# Side-chain substitutions at the interface between a minibinder and MutT

The surface covered by the binder consisted mainly of two loops and an adjoining helix, where small residues and exposed hydrophobic groups lay among histidines and carboxylates. It belonged to the NUDIX-family 8-oxo-dGTP pyrophosphatase MutT of Bosea sp. OK403, and the binder was a 77-residue protein of three helices. All structures and binding outcomes described here were computed, not measured.

Target sequence: MILANETEMPEKVCPVVYRKVDGIPHLLAFQHPSGDYQFVKGTIQEGECHSTAALRELREESGLHPTQAARYLGQSQIGAPPLQWHFYAFLACHAPEQWKHRTEDDCGHTFSFFWHPLVRDLDHQWHLIFHEALQVIRRTL

Starting binder sequence: MSRRLRARIAERLRRFLREAEAAGRDRERIEELAAELYEEIQRLIPRGSGVSSSDIREVLEAIKRAVLEAFRRAAER

Folding the sequences together gives this model.
Amino acid sequence: MILANETEMPEKVCPVVYRKVDGIPHLLAFQHPSGDYQFVKGTIQEGECHSTAALRELREESGLHPTQAARYLGQSQIGAPPLQWHFYAFLACHAPEQWKHRTEDDCGHTFSFFWHPLVRDLDHQWHLIFHEALQVIRRTL
Amino acid sequence: MSRRLRARIAERLRRFLREAEAAGRDRERIEELAAELYEEIQRLIPRGSGVSSSDIREVLEAIKRAVLEAFRRAAER
Repeated sequence: MILANETEMPEKVCPVVYRKVDGIPHLLAFQHPSGDYQFVKGTIQEGECHSTAALRELREESGLHPTQAARYLGQSQIGAPPLQWHFYAFLACHAPEQWKHRTEDDCGHTFSFFWHPLVRDLDHQWHLIFHEALQVIRRTL
Repeated sequence: MSRRLRARIAERLRRFLREAEAAGRDRERIEELAAELYEEIQRLIPRGSGVSSSDIREVLEAIKRAVLEAFRRAAER
């Protein structure tokens, strides 16, 4: 357990936006310009409330502005080296079937958003960290 | 998952453990090596059919075991 770590490890949030189609949950996902598929996630800033970080990352990456409070799903160690991720669920009310959102970072990436059925396994187009994330979401949503 | 892909992943995991041993007690270096391992294993997984969700879970568990072993050994030195 002890890693002799004297420095603070960064922590992540994962705002899990979902909707139900014929009773089946579907998760918000996007395609990065590189071609990879991802869920929204991001680093919690120092001193930042985790639920605030989840809303901020969601707005920055997707343009969505949820009006209701998030439901905390839990936390899990993701990736290698492992980093702590905190998962928050947001029920989507009127989000489009698909859209594009341009981020405001230095490079200006356009993400293409779509809905992924919860029960559908991921493939090689998803980074392994999102395979880990989906396992957490499936057991907590 | 094919026998060839399994062998390539196993070889990469063994290389990681050797690199981590050479890093001694340098935790930061071992973390860098672990991140490189994760990315390289991801690149080994081919596009298309032939790799199931259970195969991916198996690969992820193997990576986790190797990384934990590397840190355990470093702590014992």

In the starting model, Tyr38 of binder helix 2 lay against target Gly79, Ala80 and His127 to Ile129, and hydrogen-bonded to Glu132 and the target backbone. From helix 3, binder Ile56 and Leu60 met target Leu128. Each trial was built on and compared with the working design, meaning the best found up to that point.

## The start of binder helix 2

The first trial, Glu31→Tyr/Ala35→Gly, was predicted to bind worse than the starting design. Binder Glu31 had rested on target Pro81, and Ala35 had grazed target Ala80 and Pro81, but the variant could not be placed reliably. The ring may have fitted poorly, or glycine may have loosened the helix; the two effects were not separated.

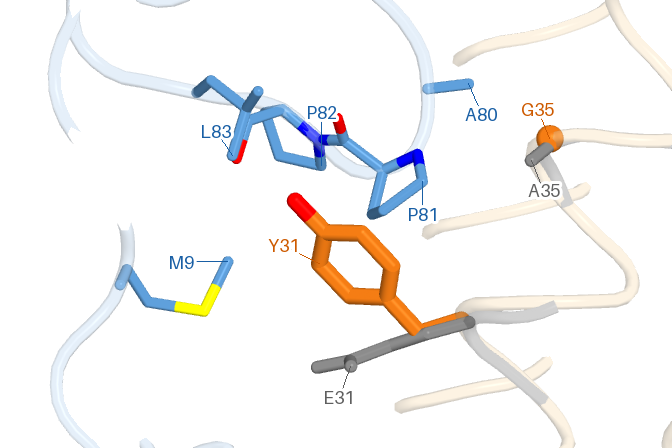
Glu31→Tyr/Ala35→Gly overlaid on the earlier pose, with old side chains gray, new ones orange and target residues, including Ala80 and Pro81, blue. Throughout, dashed lines are the polar contacts of just the one model drawn; the text goes by what most predictions agree on, which may be fewer bonds.

With Arg27→Glu, the design was predicted to bind far worse. The arginine had only brushed target Leu3 and Ala4, yet no dependable complex emerged without it. Those contacts did not explain the loss, although the new negative charge might have been repelled by nearby target Glu6.

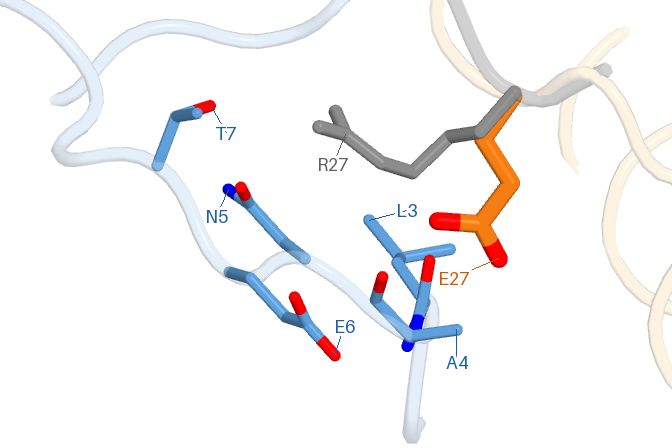
Arg27→Glu overlaid on the earlier pose, beside target Leu3 to Thr7.

## Around target Leu128

Leu60→Ile, in helix 3, was predicted to bind better and became the working design. Leucine had contacted target Leu128 and Glu132, whereas isoleucine in this model kept only Glu132. Elsewhere, binder Arg57 came to rest on target Gln135, and binder Phe71 on target Ile2. Moving the side-chain branch nearer the backbone preserved hydrophobicity and may have let the helix seat more favorably.

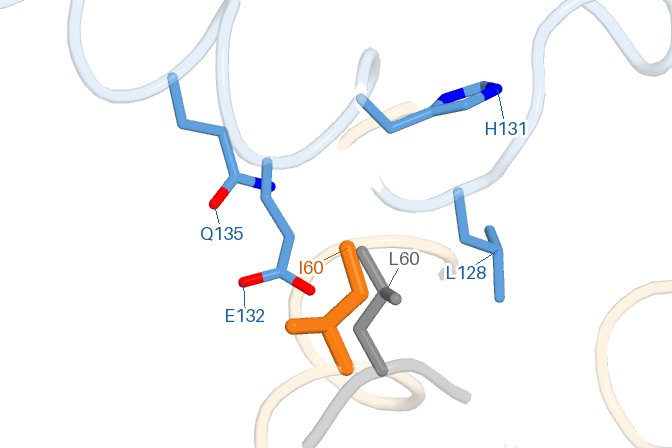
Leu60→Ile with target Leu128, His131, Glu132 and Gln135.

The pair Gln42→Lys/Ser53→Arg was predicted to bind far worse. In helix 2, Gln42 had lain against target His127 and Leu128, hydrogen-bonding to the former and to the backbone of the latter; in helix 3, Ser53 had touched target Asp121. The variant's position was uncertain. Lysine cannot both donate and accept hydrogen bonds as an amide does, and arginine may have been too large despite its complementary charge, so either could have been responsible.

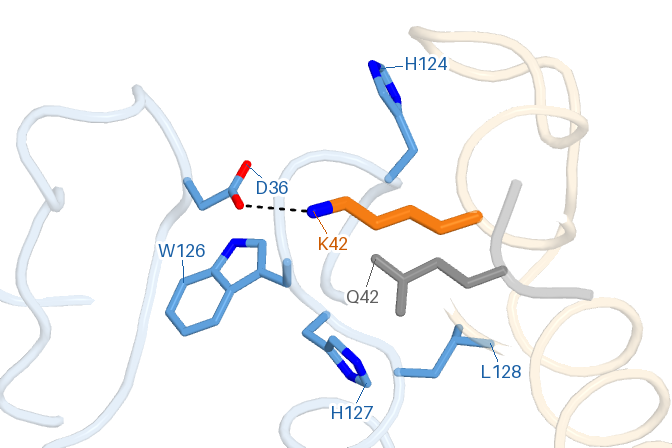
Gln42→Lys with target His124, Trp126, His127 and Leu128.

## Target Gly79 to Pro82 and neighboring Glu132

Ala34→Trp gave a variant predicted to bind far worse. The methyl group of this helix 2 alanine had sat directly on target Ala80, and with tryptophan no convincing arrangement was found. The helix probably approached the loop too closely to admit an indole ring.

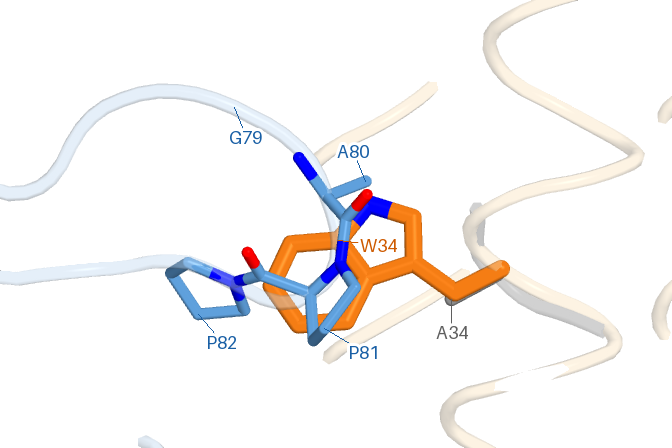
Ala34→Trp overlaid on the earlier pose, beside target Gly79 to Pro82.

For Lys64→Met, in helix 3, the prediction was far worse binding. Lysine had formed a salt bridge with target Glu132 and hydrogen bonds to the backbone of target Gln77 and Gly79. Methionine offers a long side chain without a charge or donor, which plausibly explains why the variant lacked a well-defined placement.

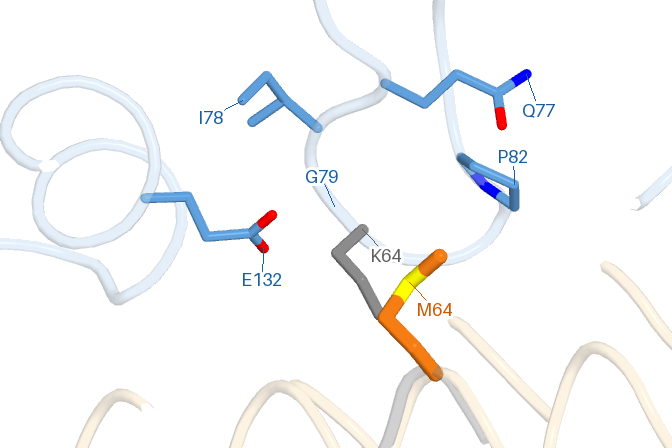
Lys64→Met overlaid on the earlier pose, near target Gln77, Gly79 and Glu132.

Lys64→His was predicted to bind better and was carried forward. Histidine hydrogen-bonded to target Glu132 in place of the salt bridge, while the backbone bonds disappeared, as did the contact of binder Phe71 with target Ile2. Taken with methionine, this suggested that the position needed a polar partner for Glu132 more than it needed lysine's charge or reach.

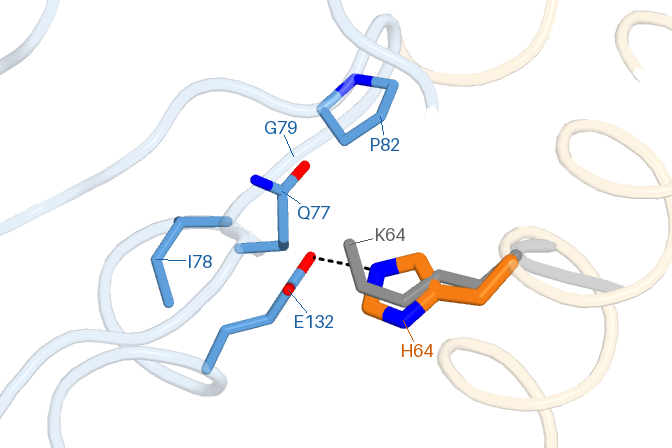
Lys64→His near target Gln77, Gly79 and Glu132.

After Glu39→Asp/Val67→Ile, the binder was predicted to bind far worse. Neither acid at position 39 in helix 2 held a lasting contact. In helix 3, valine had lightly touched target Ala80 and Pro82, and isoleucine reached only Ala80. Binder Ala34 also lost its packing against target Ala80 and Pro81, so the pair may have displaced helix 2 from the loop, conservative though both substitutions were.

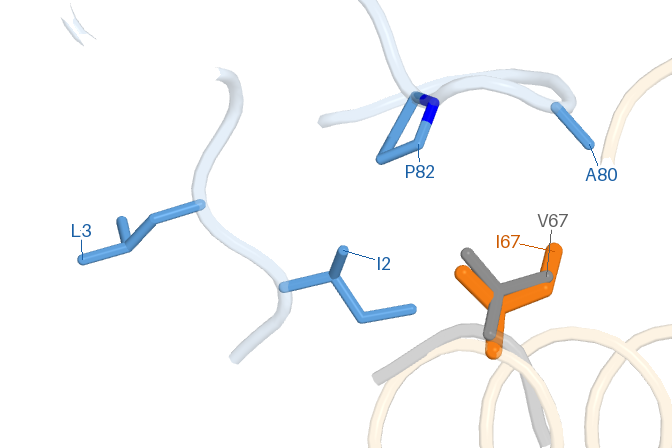
Val67→Ile with target Ile2, Leu3, Ala80 and Pro82.

Ala34→Gln/Glu39→Asp was predicted to bind far worse. Binder Ala34 had fitted against target Ala80 and Pro81, Glu39 had lacked a consistent partner, and the new complex could not be modelled with confidence. Crowding at position 34 would agree with the tryptophan result, but Asp39 was shared with the preceding trial and could also have contributed.

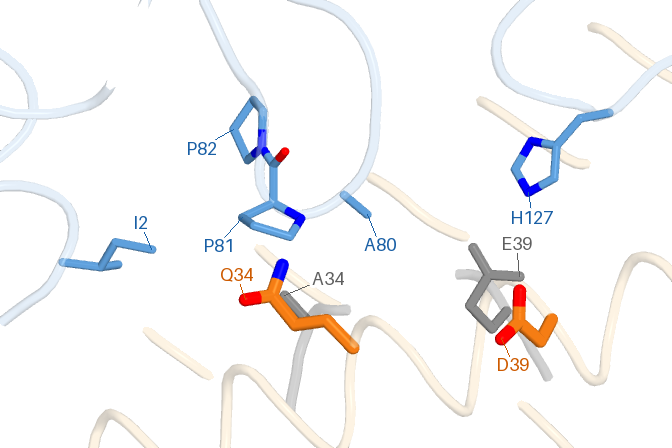
Ala34→Gln/Glu39→Asp with target Ala80, Pro81 and His127.

## Along binder helix 2 and the adjacent helix 3

Pro46→Ala, near the end of helix 2, was predicted to bind better and was retained. Both residues merely skimmed target His124, so contacts did not account for the gain. Alanine restores a backbone NH group and favors helices, and it may have improved the local conformation.

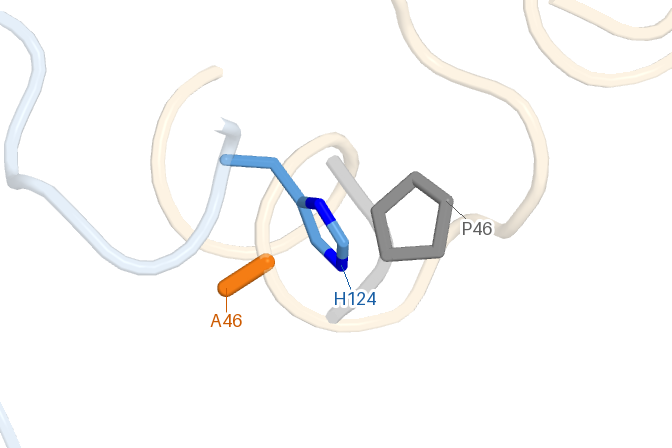
Pro46→Ala beside target His124, with the old binder overlaid on the new pose.

The next trial, Ala35→Met/Val67→Lys, was predicted to bind far worse. Both original residues had made glancing contact with the target loop around Ala80, and the variant had no trustworthy binding geometry. Added bulk, or a charge beside this nonpolar loop, could have been the cause.

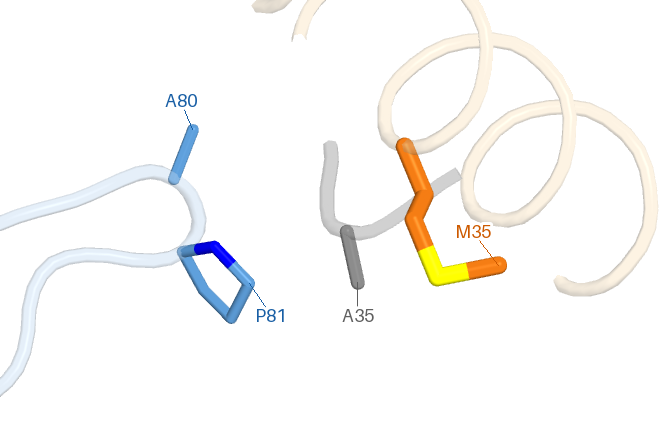
Ala35→Met with target Ala80 and Pro81.

Gln42→Asn/Asp55→Glu was predicted to bind better, and both substitutions entered the working design. Asparagine preserved the packing against target His127 and Leu128 and the hydrogen bond to the Leu128 backbone. Binder Glu39 gained contact with target His127, while binder Ile56 lost target His124. The shorter amide may have drawn helix 2 closer. Position 55 in helix 3 had no regular target partner before or after, but glutamate's greater helix propensity could also have helped.

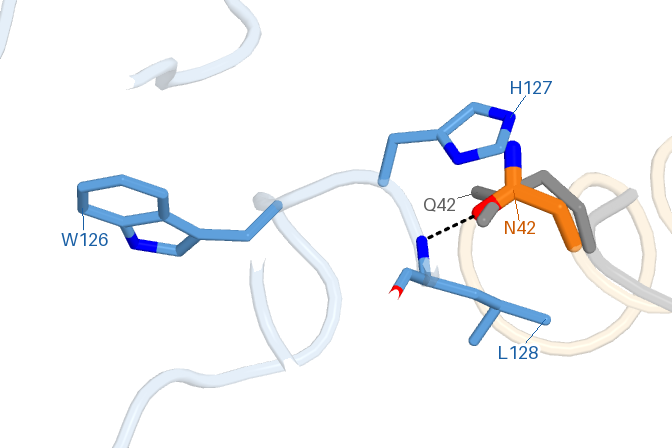
Gln42→Asn with target Trp126, His127 and Leu128.

With Ala34→Phe/Asn42→Gly, the design was predicted to bind far worse. Phenylalanine kept target Ala80 but exchanged Pro81 for Pro82, and glycine lost the hydrogen bond, retaining only a faint touch on target Leu128. Binder Glu31 and Glu39 also parted from target Pro81 and His127, respectively. Bulk at one site and a gap at the other may together have unseated helix 2.

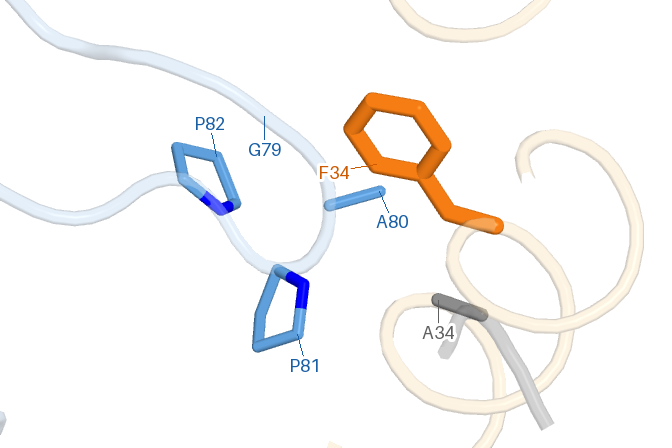
Ala34→Phe with target Gly79 to Pro82.

## The binder's connecting loop and first two helices

Val51→Gly was predicted to bind about as well as the working design and was not adopted. Neither residue at this loop position engaged the target steadily. Binder Ser49 gained contact with target His124, without evident benefit.

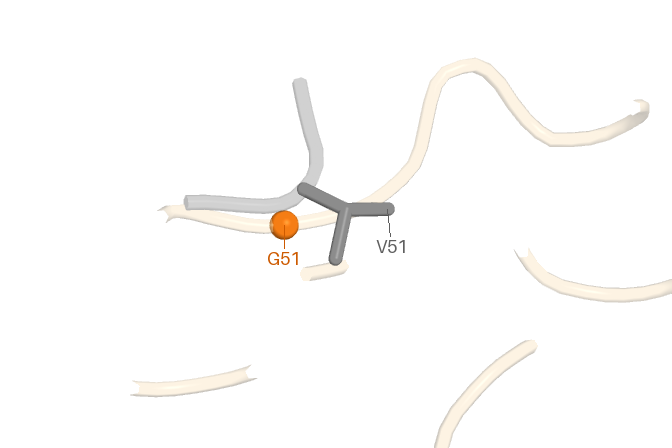
Val51→Gly, with no target residue near enough to draw.

Glu21→Asp left predicted binding essentially unchanged and was not kept. This helix 1 position made no persistent target contact in either form, and its charge was conserved.

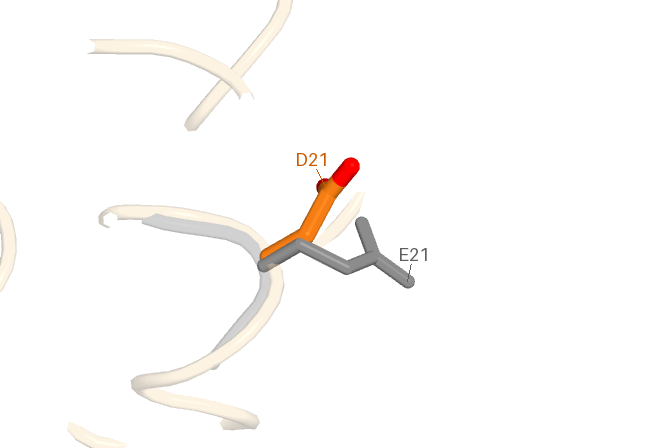
Glu21→Asp, with no target residue within drawing range.

Arg27→Tyr/Ile41→Met, both in helix 2, was predicted to bind much the same, so the working design stood. Tyrosine gave up the contact that arginine had by then made with target Glu6, while methionine, like isoleucine, only grazed target Leu128. Unless the substitutions offset each other, arginine was dispensable here, and the earlier loss with glutamate more likely reflected its negative charge.

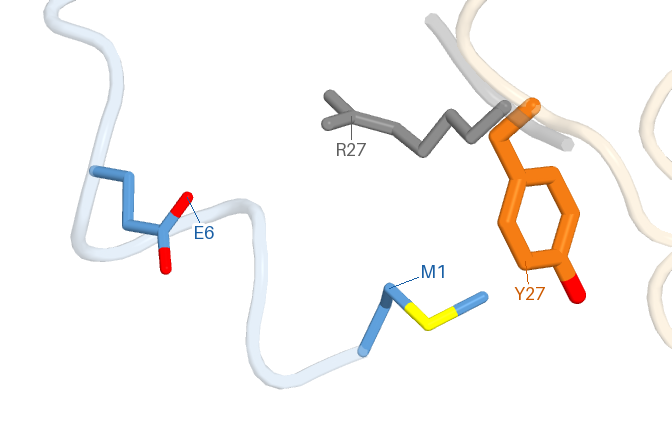
Arg27→Tyr with target Met1 and Glu6.

## The interface as a whole

The best design carried Gln42→Asn/Pro46→Ala/Asp55→Glu/Leu60→Ile/Lys64→His. It was predicted to bind far better than the starting design, and its interface was modelled with confidence.

Final binder sequence: MSRRLRARIAERLRRFLREAEAAGRDRERIEELAAELYEEINRLIARGSGVSSSEIREVIEAIHRAVLEAFRRAAER

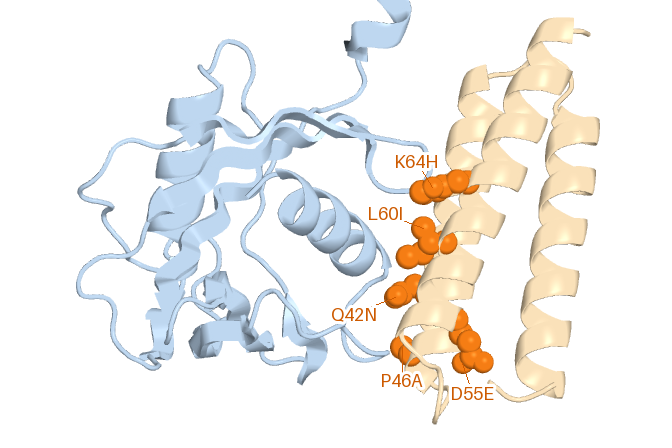
The final complex, with the target pale blue, the binder pale orange and side chains that differ from the start as orange spheres.

On binder helix 2, the predictions favored a small residue at position 34 against target Ala80 and Pro81, and an amide at 42 bonding to the backbone of target Leu128. Between them, binder Tyr38 bridged both target segments, although it was never varied. On helix 3, they favored isoleucine at 60, which in the final model lay over target Leu128, His131 and Glu132, and a hydrogen-bonding partner for Glu132 at 64, where histidine was the best tried. Alanine was preferred to proline at binder position 46.

The predictions argued most directly against glutamate at binder position 27, tryptophan at 34 and methionine at 64. Less certainly, because the evidence came from paired substitutions, they disfavored other enlargements at 34 or 67, replacing Ala35, shortening Glu39 and removing the amide at 42.